The binder covers a largely helical surface of YlbF, a cell fate regulator of the YheA/YmcA/DUF963 family from Thermoactinomycetaceae. This surface includes a short loop and mixes exposed hydrophobic side chains with glutamines and charged residues.

Target sequence: MTTANPYDKAYELARALQNSDEMKGLQTSWHKASQHPDHRRILEQYRQIAGEVQALQMQGRKPRQEMMNELNRLMDEIRSDPQLFQYMEAEVRVGQLMTDIMRILGEPLQEIHKQRAVD

Starting 94-residue minibinder: MSLEELEELIEKYLEKVADPKNSKETNELKIEIIAEIRELLKDPENFAAVFLLIVKLGYEAKDKAKDKEAKFMIQIGYQSLIQVLQFIAEENKS

Modelled complex:
């Protein structure tokens, strides 16, 4: 098959993601943070409350103010600790890499959409 | 009922999201944004347009942000909207 086979290229992309500086940085920073029980607890609590907030929002319900206050407190705690903040920044960088890849992949589909609408 | 209405909501959300004092307003905006995305995704072909809108507005808001802390919070904000978009699209498959 030609080099235009999208499945072959998708597997190549997956390997590139695994070897990316962003993924390595995430893995390294998680390893450091997860060795400290207090750091792991803070990150787990942040994720749990952030997930609960989003689940309520998805249902059209407002989270209680106490829940929002705790989420903000945990984010402040994360930003004030260099190791926790380094991990959170690494997560954000991986998220950005994934967003950019999704944008690139979506552009061909958007072009097909435009061509069908014109006909 | 349109991408224009969604655009206005997302612009306001991203403008406010960096300051935790705005958490009540940003929560209310996010609930409205979710509702608009659900309406638009009744046509699954709107996924790409909504995705690209969120990304465009996210990059624009980050570019205008005054410091690294604001850029960081804005990025979390629009990444959460992309997660919302994906969850709604996945719900519609069932």
């Amino acid at each position: 098959m030609t080099t235009a086979n999208p499945y072959d290229k998708a597997y190549e992309l997956a390997r590139a993601l695994q070897n990316s500086d962003e993924m390595k940085g995430l893995q390294t920073s998680w390893h450091k943070a997860s060795q400290h029980p207090d750091h792991r607890r803070i990150l787990e609590q942040y994720r749990q409350i952030a997930g609960e907030v989003q689940a309520l929002q998805m249902q059209g319900r407002k989270p209680r103010q106490e829940m929002m206050n705790e989420l903000n407190r945990l984010m402040d705690e994360i930003r004030s600790d260099p190791q926790l903040f380094q991990y959170m920044e690494a997560e954000v960088r991986v998220g950005q890499l994934m967003t950019d890849i999704m944008r690139i992949l979506g552009e061909p589909l958007q072009e097909i959409h435009k061509q069908r609408a014109v006909d | 009922m349109s991408l224009e209405e969604l655009e206005e909501l997302i612009e306001k959300y991203l403008e406010k999201v960096a300051d935790p004092k705005n958490s009540k307003e940003t929560n209310e905006l996010k609930i409205e944004i979710i509702a608009e995305i659900r309406e638009l995704l009744k046509d699954p072909e709107n996924f790409a347009a909504v995705f690209l809108l969120i990304v465009k507005l996210g990059y624009e808001a980050k570019d205008k942000a005054k410091d690294k802390e604001a850029k960081f919070m804005i990025q979390i904000g629009y990444q959460s909207l992309i997660q919302v978009l994906q969850f709604i699209a996945e719900e519609n498959k069932s």

Initially, binder helix 2 lies against target Gln57, Met58 and the adjoining loop, helix 3 runs along target Gln96 to Arg116, and helix 4 reaches target Met58 and the region from Met75 to Thr99. All structures and effects on binding described here come from computation, not experiment. Each variant is compared with the baseline, the best design so far.

## Variant 1

K30T/F72W/F87Q is predicted to impair binding. Binder Thr30 still rests against target Gln57 but lacks the lysine's hydrogen bond. Binder Trp72 keeps most of the phenylalanine's hydrophobic contacts, exchanging target Glu89 for Arg79, while binder Gln87 stays on target Met58 and adds a hydrogen bond to Gln54. These modest changes reveal no clear cause.

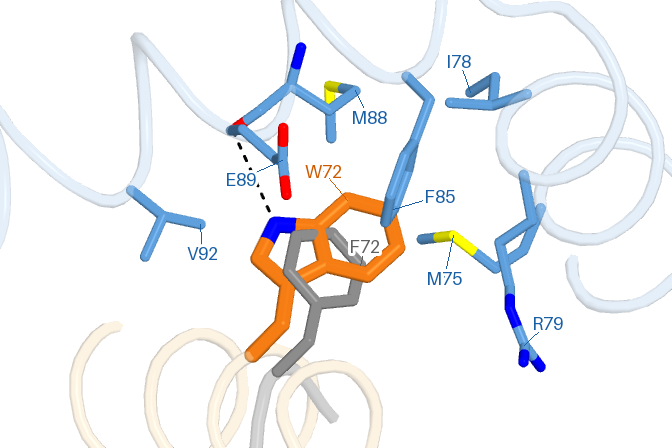
F72W is shown with target Met75, Phe85, Met88 and Val92, with the old side chain gray, the new one orange and target residues blue. The close-ups each come from a single predicted structure, whose polar contacts are dashed; the text counts only contacts that most of the models share.

## Variant 2

K30N/F51D/V55S/E91F is predicted to impair binding severely. In helix 3, binder Asp51 forms a salt bridge and Ser55 a hydrogen bond with target Arg103, replacing packing against target Met102 and Thr99. Polar bonds, which compete with water, may be poor compensation for that nonpolar cover. Binder Asn30 preserves the bond to target Gln57, and position 91 has no lasting contact in either form.

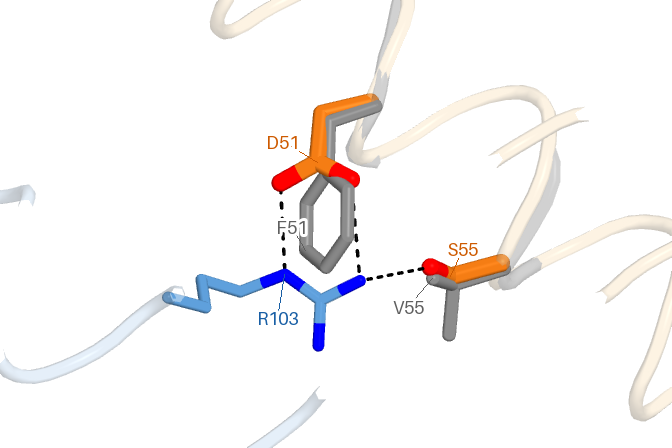
F51D and V55S are shown near target Arg103, with the old binder superposed on the new pose.

## Variant 3

P20F/F72L/M73D/I82T leaves predicted binding essentially unchanged. Binder Leu72 retains target Phe85, Met88 and Val92, suggesting that an aliphatic side chain can serve this hydrophobic patch. Binder Asp73 gains a salt bridge to target Arg79, whereas Thr82 largely withdraws from target Thr99 and Phe20 finds no stable partner.

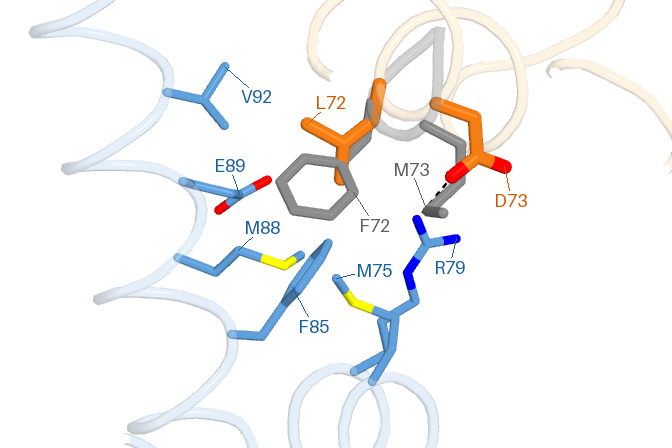
F72L and M73D are shown with target Met75, Arg79, Phe85, Met88 and Val92.

## Variant 4

With I34W/F51Q/Q75W/I82L, binding is predicted to be greatly impaired. The complex cannot be modelled reliably, so the new contacts are unknown. In the baseline, binder Ile34 packs against target Gln57 and Met58, Phe51 against Met102 and Arg103, and Ile82 against Thr99, while binder Gln75 hydrogen-bonds to target Gln96 and the Val92 backbone. Crowding by the tryptophans is one possible explanation.

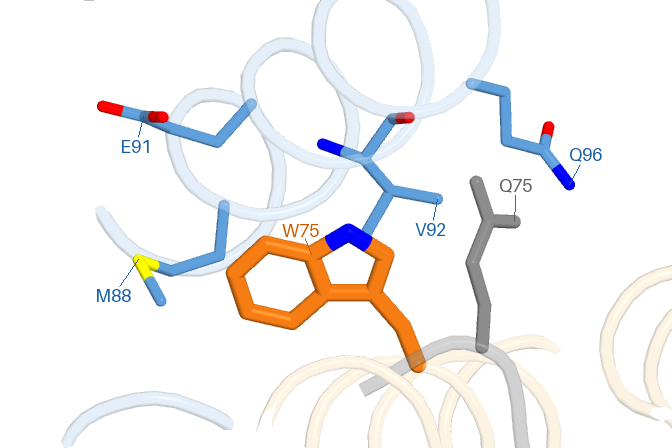
Q75W is shown with target Met88, Glu91, Val92 and Gln96.

## Variant 5

F51L/E69I/F87V is also predicted to impair binding sharply, with no dependable placement of the binder. It shrinks the binder side chains facing target Met102 and Met58 and removes the charge that pairs with target Arg79. These losses may add up, but their individual effects cannot be separated.

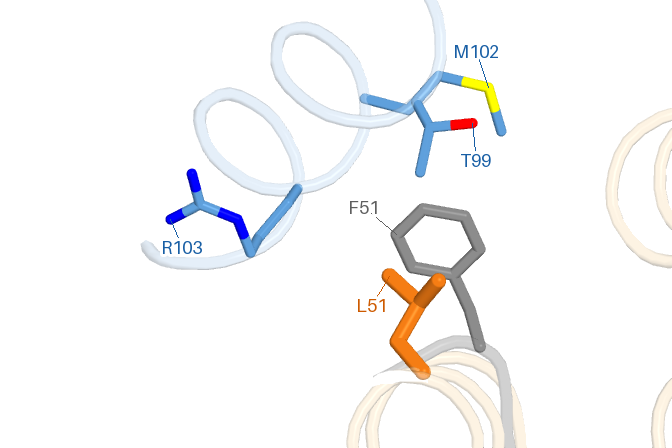
F51L is shown with target Thr99, Met102 and Arg103, with the variant superposed on the earlier pose.

## Variant 6

A49S/L52S/E69S/I76Y makes little difference to predicted binding. Binder Ile76 only grazes the target, whereas Tyr76 packs against target Tyr46, Met75, Met88 and Val92 and hydrogen-bonds to Tyr46. This gain may offset the retreat of binder positions 49 and 52 from target Gln110. Binder Ser69 replaces the salt bridge to target Arg79 with a hydrogen bond.

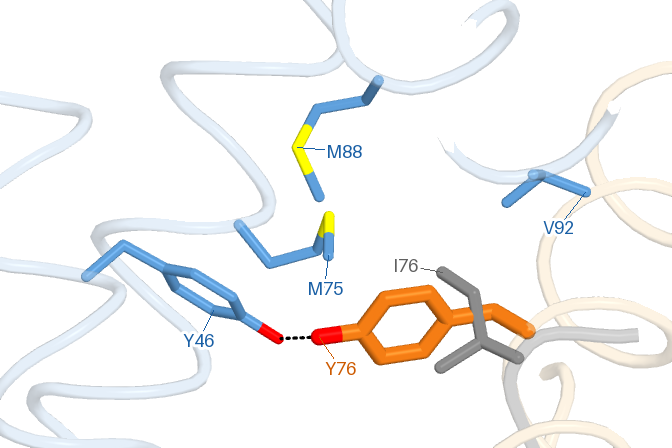
I76Y is shown with target Tyr46, Met75, Met88 and Val92.

## Variant 7

A large impairment of binding is predicted for R38H/Y59L/I88G. Binder His38 lacks the arginine's hydrogen bond to the target Met58 backbone, and Gly88 gives up packing against the same methionine. Binder Leu59 cannot reproduce the tyrosine's bonds to target Gln96 and Asp100. Loosening both regions at once may explain the size of the effect.

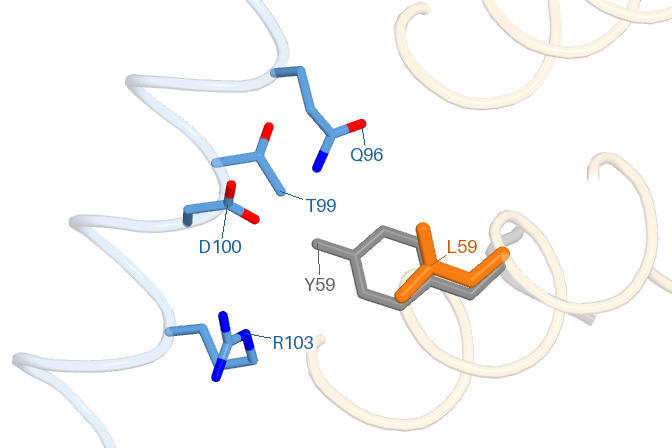
Y59L is shown with target Gln96, Thr99, Asp100 and Arg103.

## Variant 8

I31L/I34W/R38F is predicted to impair binding substantially. All three substitutions lie in helix 2. Binder Leu31 keeps target Gly60 but leaves Gln57 and Lys62. Binder Trp34 moves from packing against target Gln57 and Met58 to Gln59 and Gly60, bonding to the Met58 backbone, while binder Phe38 loses the arginine's bond there. The bulkier face may fit poorly where the target helix turns into its loop.

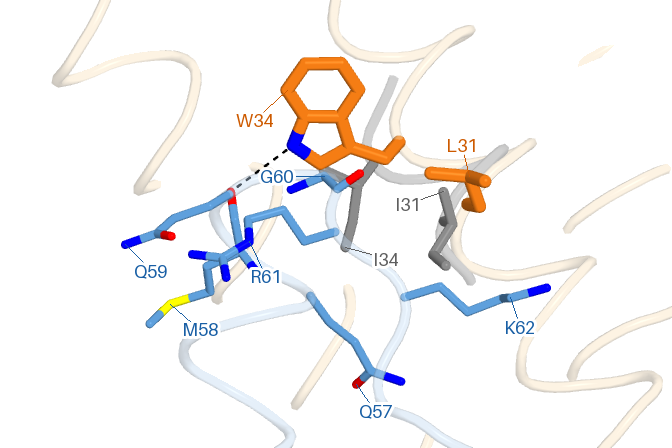
I31L and I34W are shown against target Gln57 through Lys62.

## Variant 9

I34V/R38V/E45T/Y78S is predicted to impair binding. The shorter binder Val34 retains target Met58 but not Gln57. Binder Val38, Thr45 and Ser78 lose their predecessors' polar links to the target Met58 backbone, Arg116 and Gln96, respectively. Every replacement of binder Arg38 so far accompanies a predicted loss, although never in isolation.

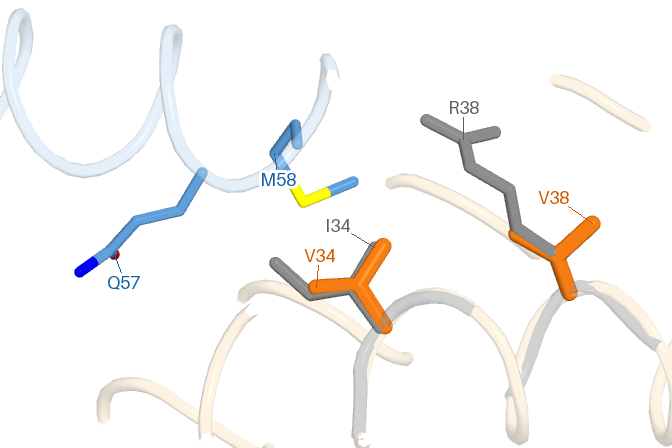
I34V and R38V are shown with target Gln57 and Met58.

## Variant 10

Predicted binding holds steady with I31L/K62I/E69K/Q83V. Binder Leu31 here contacts both target Gln57 and Gly60, so leucine alone is unlikely to explain variant 8. Binder Lys69 loses the salt bridge to target Arg79, which therefore seems dispensable. Binder positions 62 and 83 remain marginal to the interface.

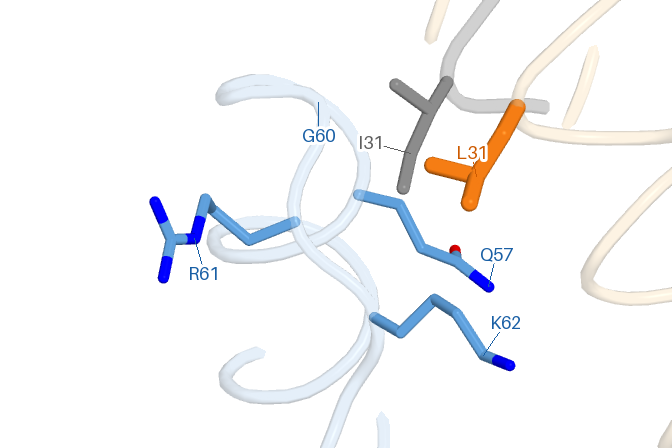
I31L is shown with target Gln57, Gly60, Arg61 and Lys62.

## Variant 11

E28Y/E45Q/F87S has no appreciable predicted effect on binding. Binder Tyr28 trades a salt bridge to target Lys62 for a hydrogen bond, and binder Gln45 keeps target His113 while losing the salt bridge to Arg116. Binder Ser87 scarcely reaches target Met58, which argues against lost bulk at this position as the sole cause in variants 1 and 5.

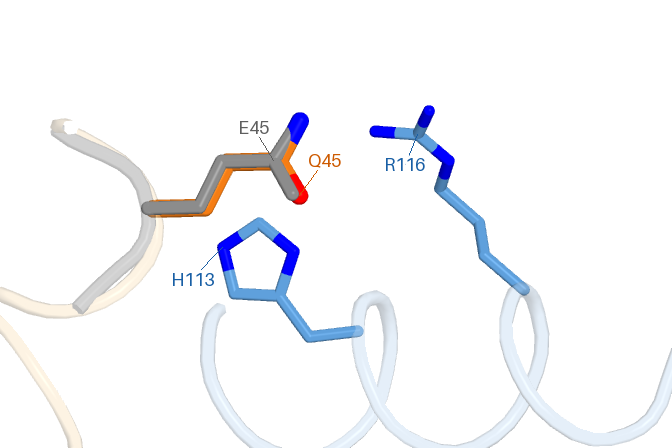
E45Q is shown with target His113 and Arg116.

## Variant 12

N27H/Y78D/Q86F is predicted to be about neutral for binding. Binder His27 preserves the hydrogen bond to target Gln57 and extends its packing to Met68, and binder Phe86 settles against target Met102. These additions may balance the bond to target Gln96 lost with binder Tyr78.

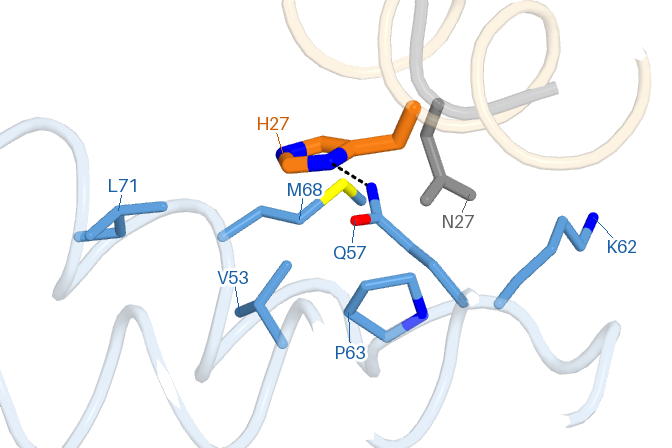
N27H is shown with target Gln57, Pro63 and Met68.

## Variant 13

K24N/E28D/A48W/K68R is predicted to improve binding and becomes the baseline. Binder Ala48 only brushes target Gln110, but Trp48 spreads across target Met102, Gly106 and Leu109, where the glycine plausibly leaves room for a broad ring. Binder Arg68 turns a marginal contact into a salt bridge with target Glu89 and packing against Phe85. Binder Asn24 gains a hydrogen bond to target Gln65, and Asp28 preserves the salt bridge to target Lys62. The benefit probably reflects this wider coverage, though no single substitution can be credited.

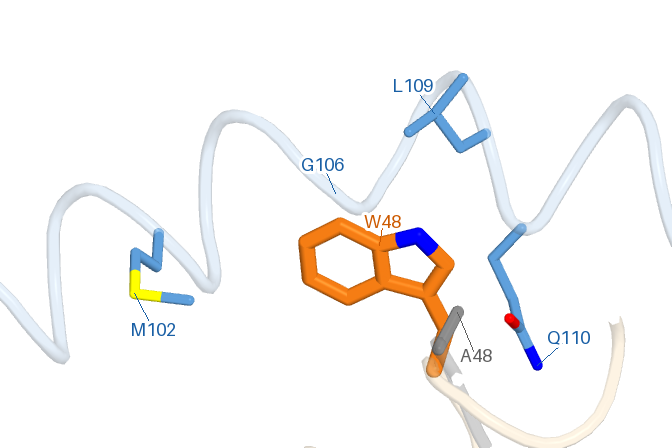
A48W is shown with target Met102, Gly106, Leu109 and Gln110.

## Variant 14

Against the new baseline, K30T/F51W/Y59N/E69W barely alters predicted binding. Binder Thr30 loses hydrogen bonds to target Gln54 and Gln57, and Asn59 loses contact with target Gln96 and Asp100. Binder Trp51 keeps target Thr99 and Arg103 but not Met102. Binder Trp69 gives up the salt bridge to target Arg79 while extending its packing to Met75, which may compensate.

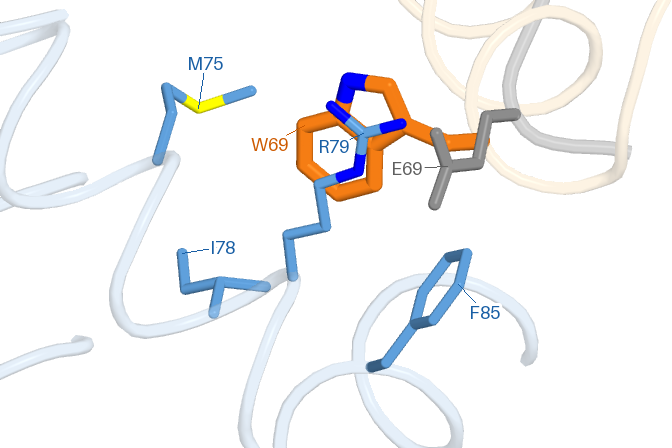
E69W is shown with target Met75, Ile78, Arg79 and Phe85.

## Variant 15

S23I/E45Q/F72L is predicted to improve binding and is carried forward. Binder Ile23 packs against target Met68 and Asn72, which the serine hardly reaches, and the binder Pro20 backbone gains a hydrogen bond to target Asn72. Binder Leu72 keeps the phenylalanine's partners except target Met75, while binder Gln45 largely releases target His113 and Arg116. Because E45Q and F72L each appear in a neutral variant, S23I is the likeliest contributor, although it is not tested alone.

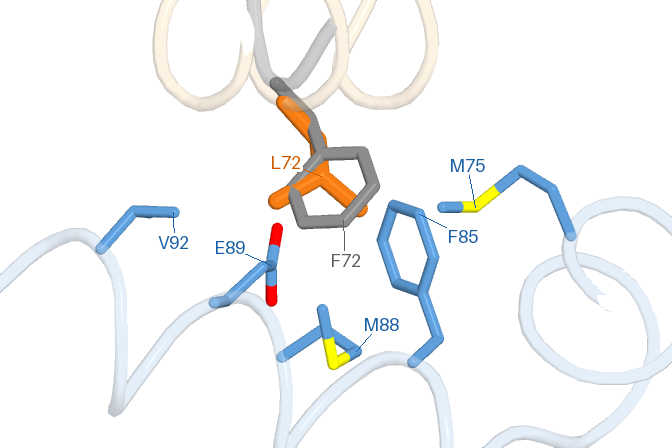
F72L is shown with target Met75, Phe85, Met88, Glu89 and Val92.

## Variant 16

I23V/Y59E/E69A/L72G is predicted to impair binding. Binder Gly72 abandons the patch around target Phe85, Met88 and Val92, and neighbouring Ala69 leaves target Arg79 and Phe85. Glycine may also destabilize helix 4. Binder Val23 keeps target Met68 but not Asn72, and binder Glu59 bonds to target Gln96 but not to the like-charged Asp100.

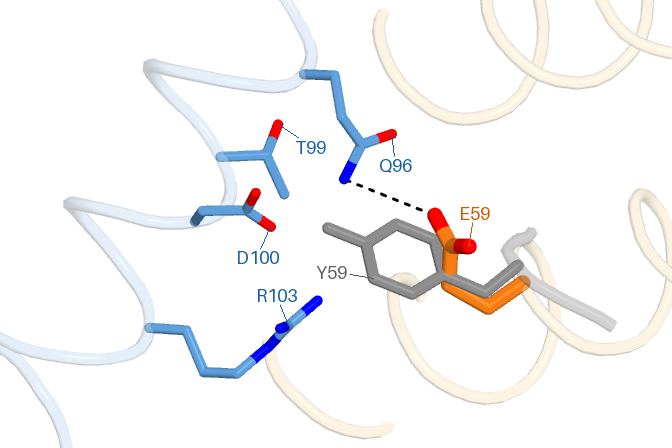
Y59E is shown with target Gln96, Thr99, Asp100 and Arg103.

## What the predictions favor

The best design overall is variant 15, which carries S23I/K24N/E28D/E45Q/A48W/K68R/F72L. It has a confidently modelled interface and is predicted to bind far better than the starting design.

Final sequence: MSLEELEELIEKYLEKVADPKNINETNDLKIEIIAEIRELLKDPQNFWAVFLLIVKLGYEAKDKAKDREAKLMIQIGYQSLIQVLQFIAEENKS

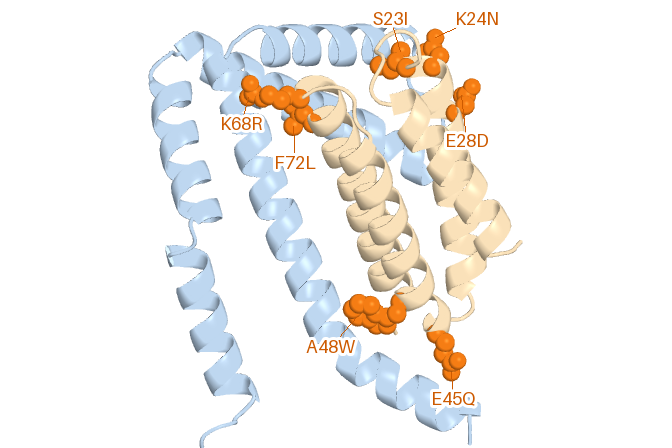
The final complex is shown with the target pale blue, the binder pale orange and the side chains that differ from the start as orange spheres.

The predictions favor broad nonpolar coverage, although every inference rests on combined substitutions. The preferred binder side chains are isoleucine at 23 over target Met68, tryptophan at 48 over target Met102 and Gly106, an aromatic at 51 beside target Arg103, and leucine or phenylalanine at 72 on target Phe85, Met88 and Val92. Around target Gln57, Met58 and the loop, they favor medium-sized aliphatic binder residues at 31, 34 and 88, with Arg38 bonding to the target backbone.

Binder Asn24 and Arg68 supply polar links to target Gln65 and Glu89 in the improved designs. By contrast, the salt bridges from binder positions 28, 45 and 69 appear replaceable, as do the hydrogen bonds from 30, 59 and 78 when packing is added elsewhere. The predictions argue against tryptophan at binder position 34, replacement of Arg38, polar residues at 51, and glycine at 72 or 88.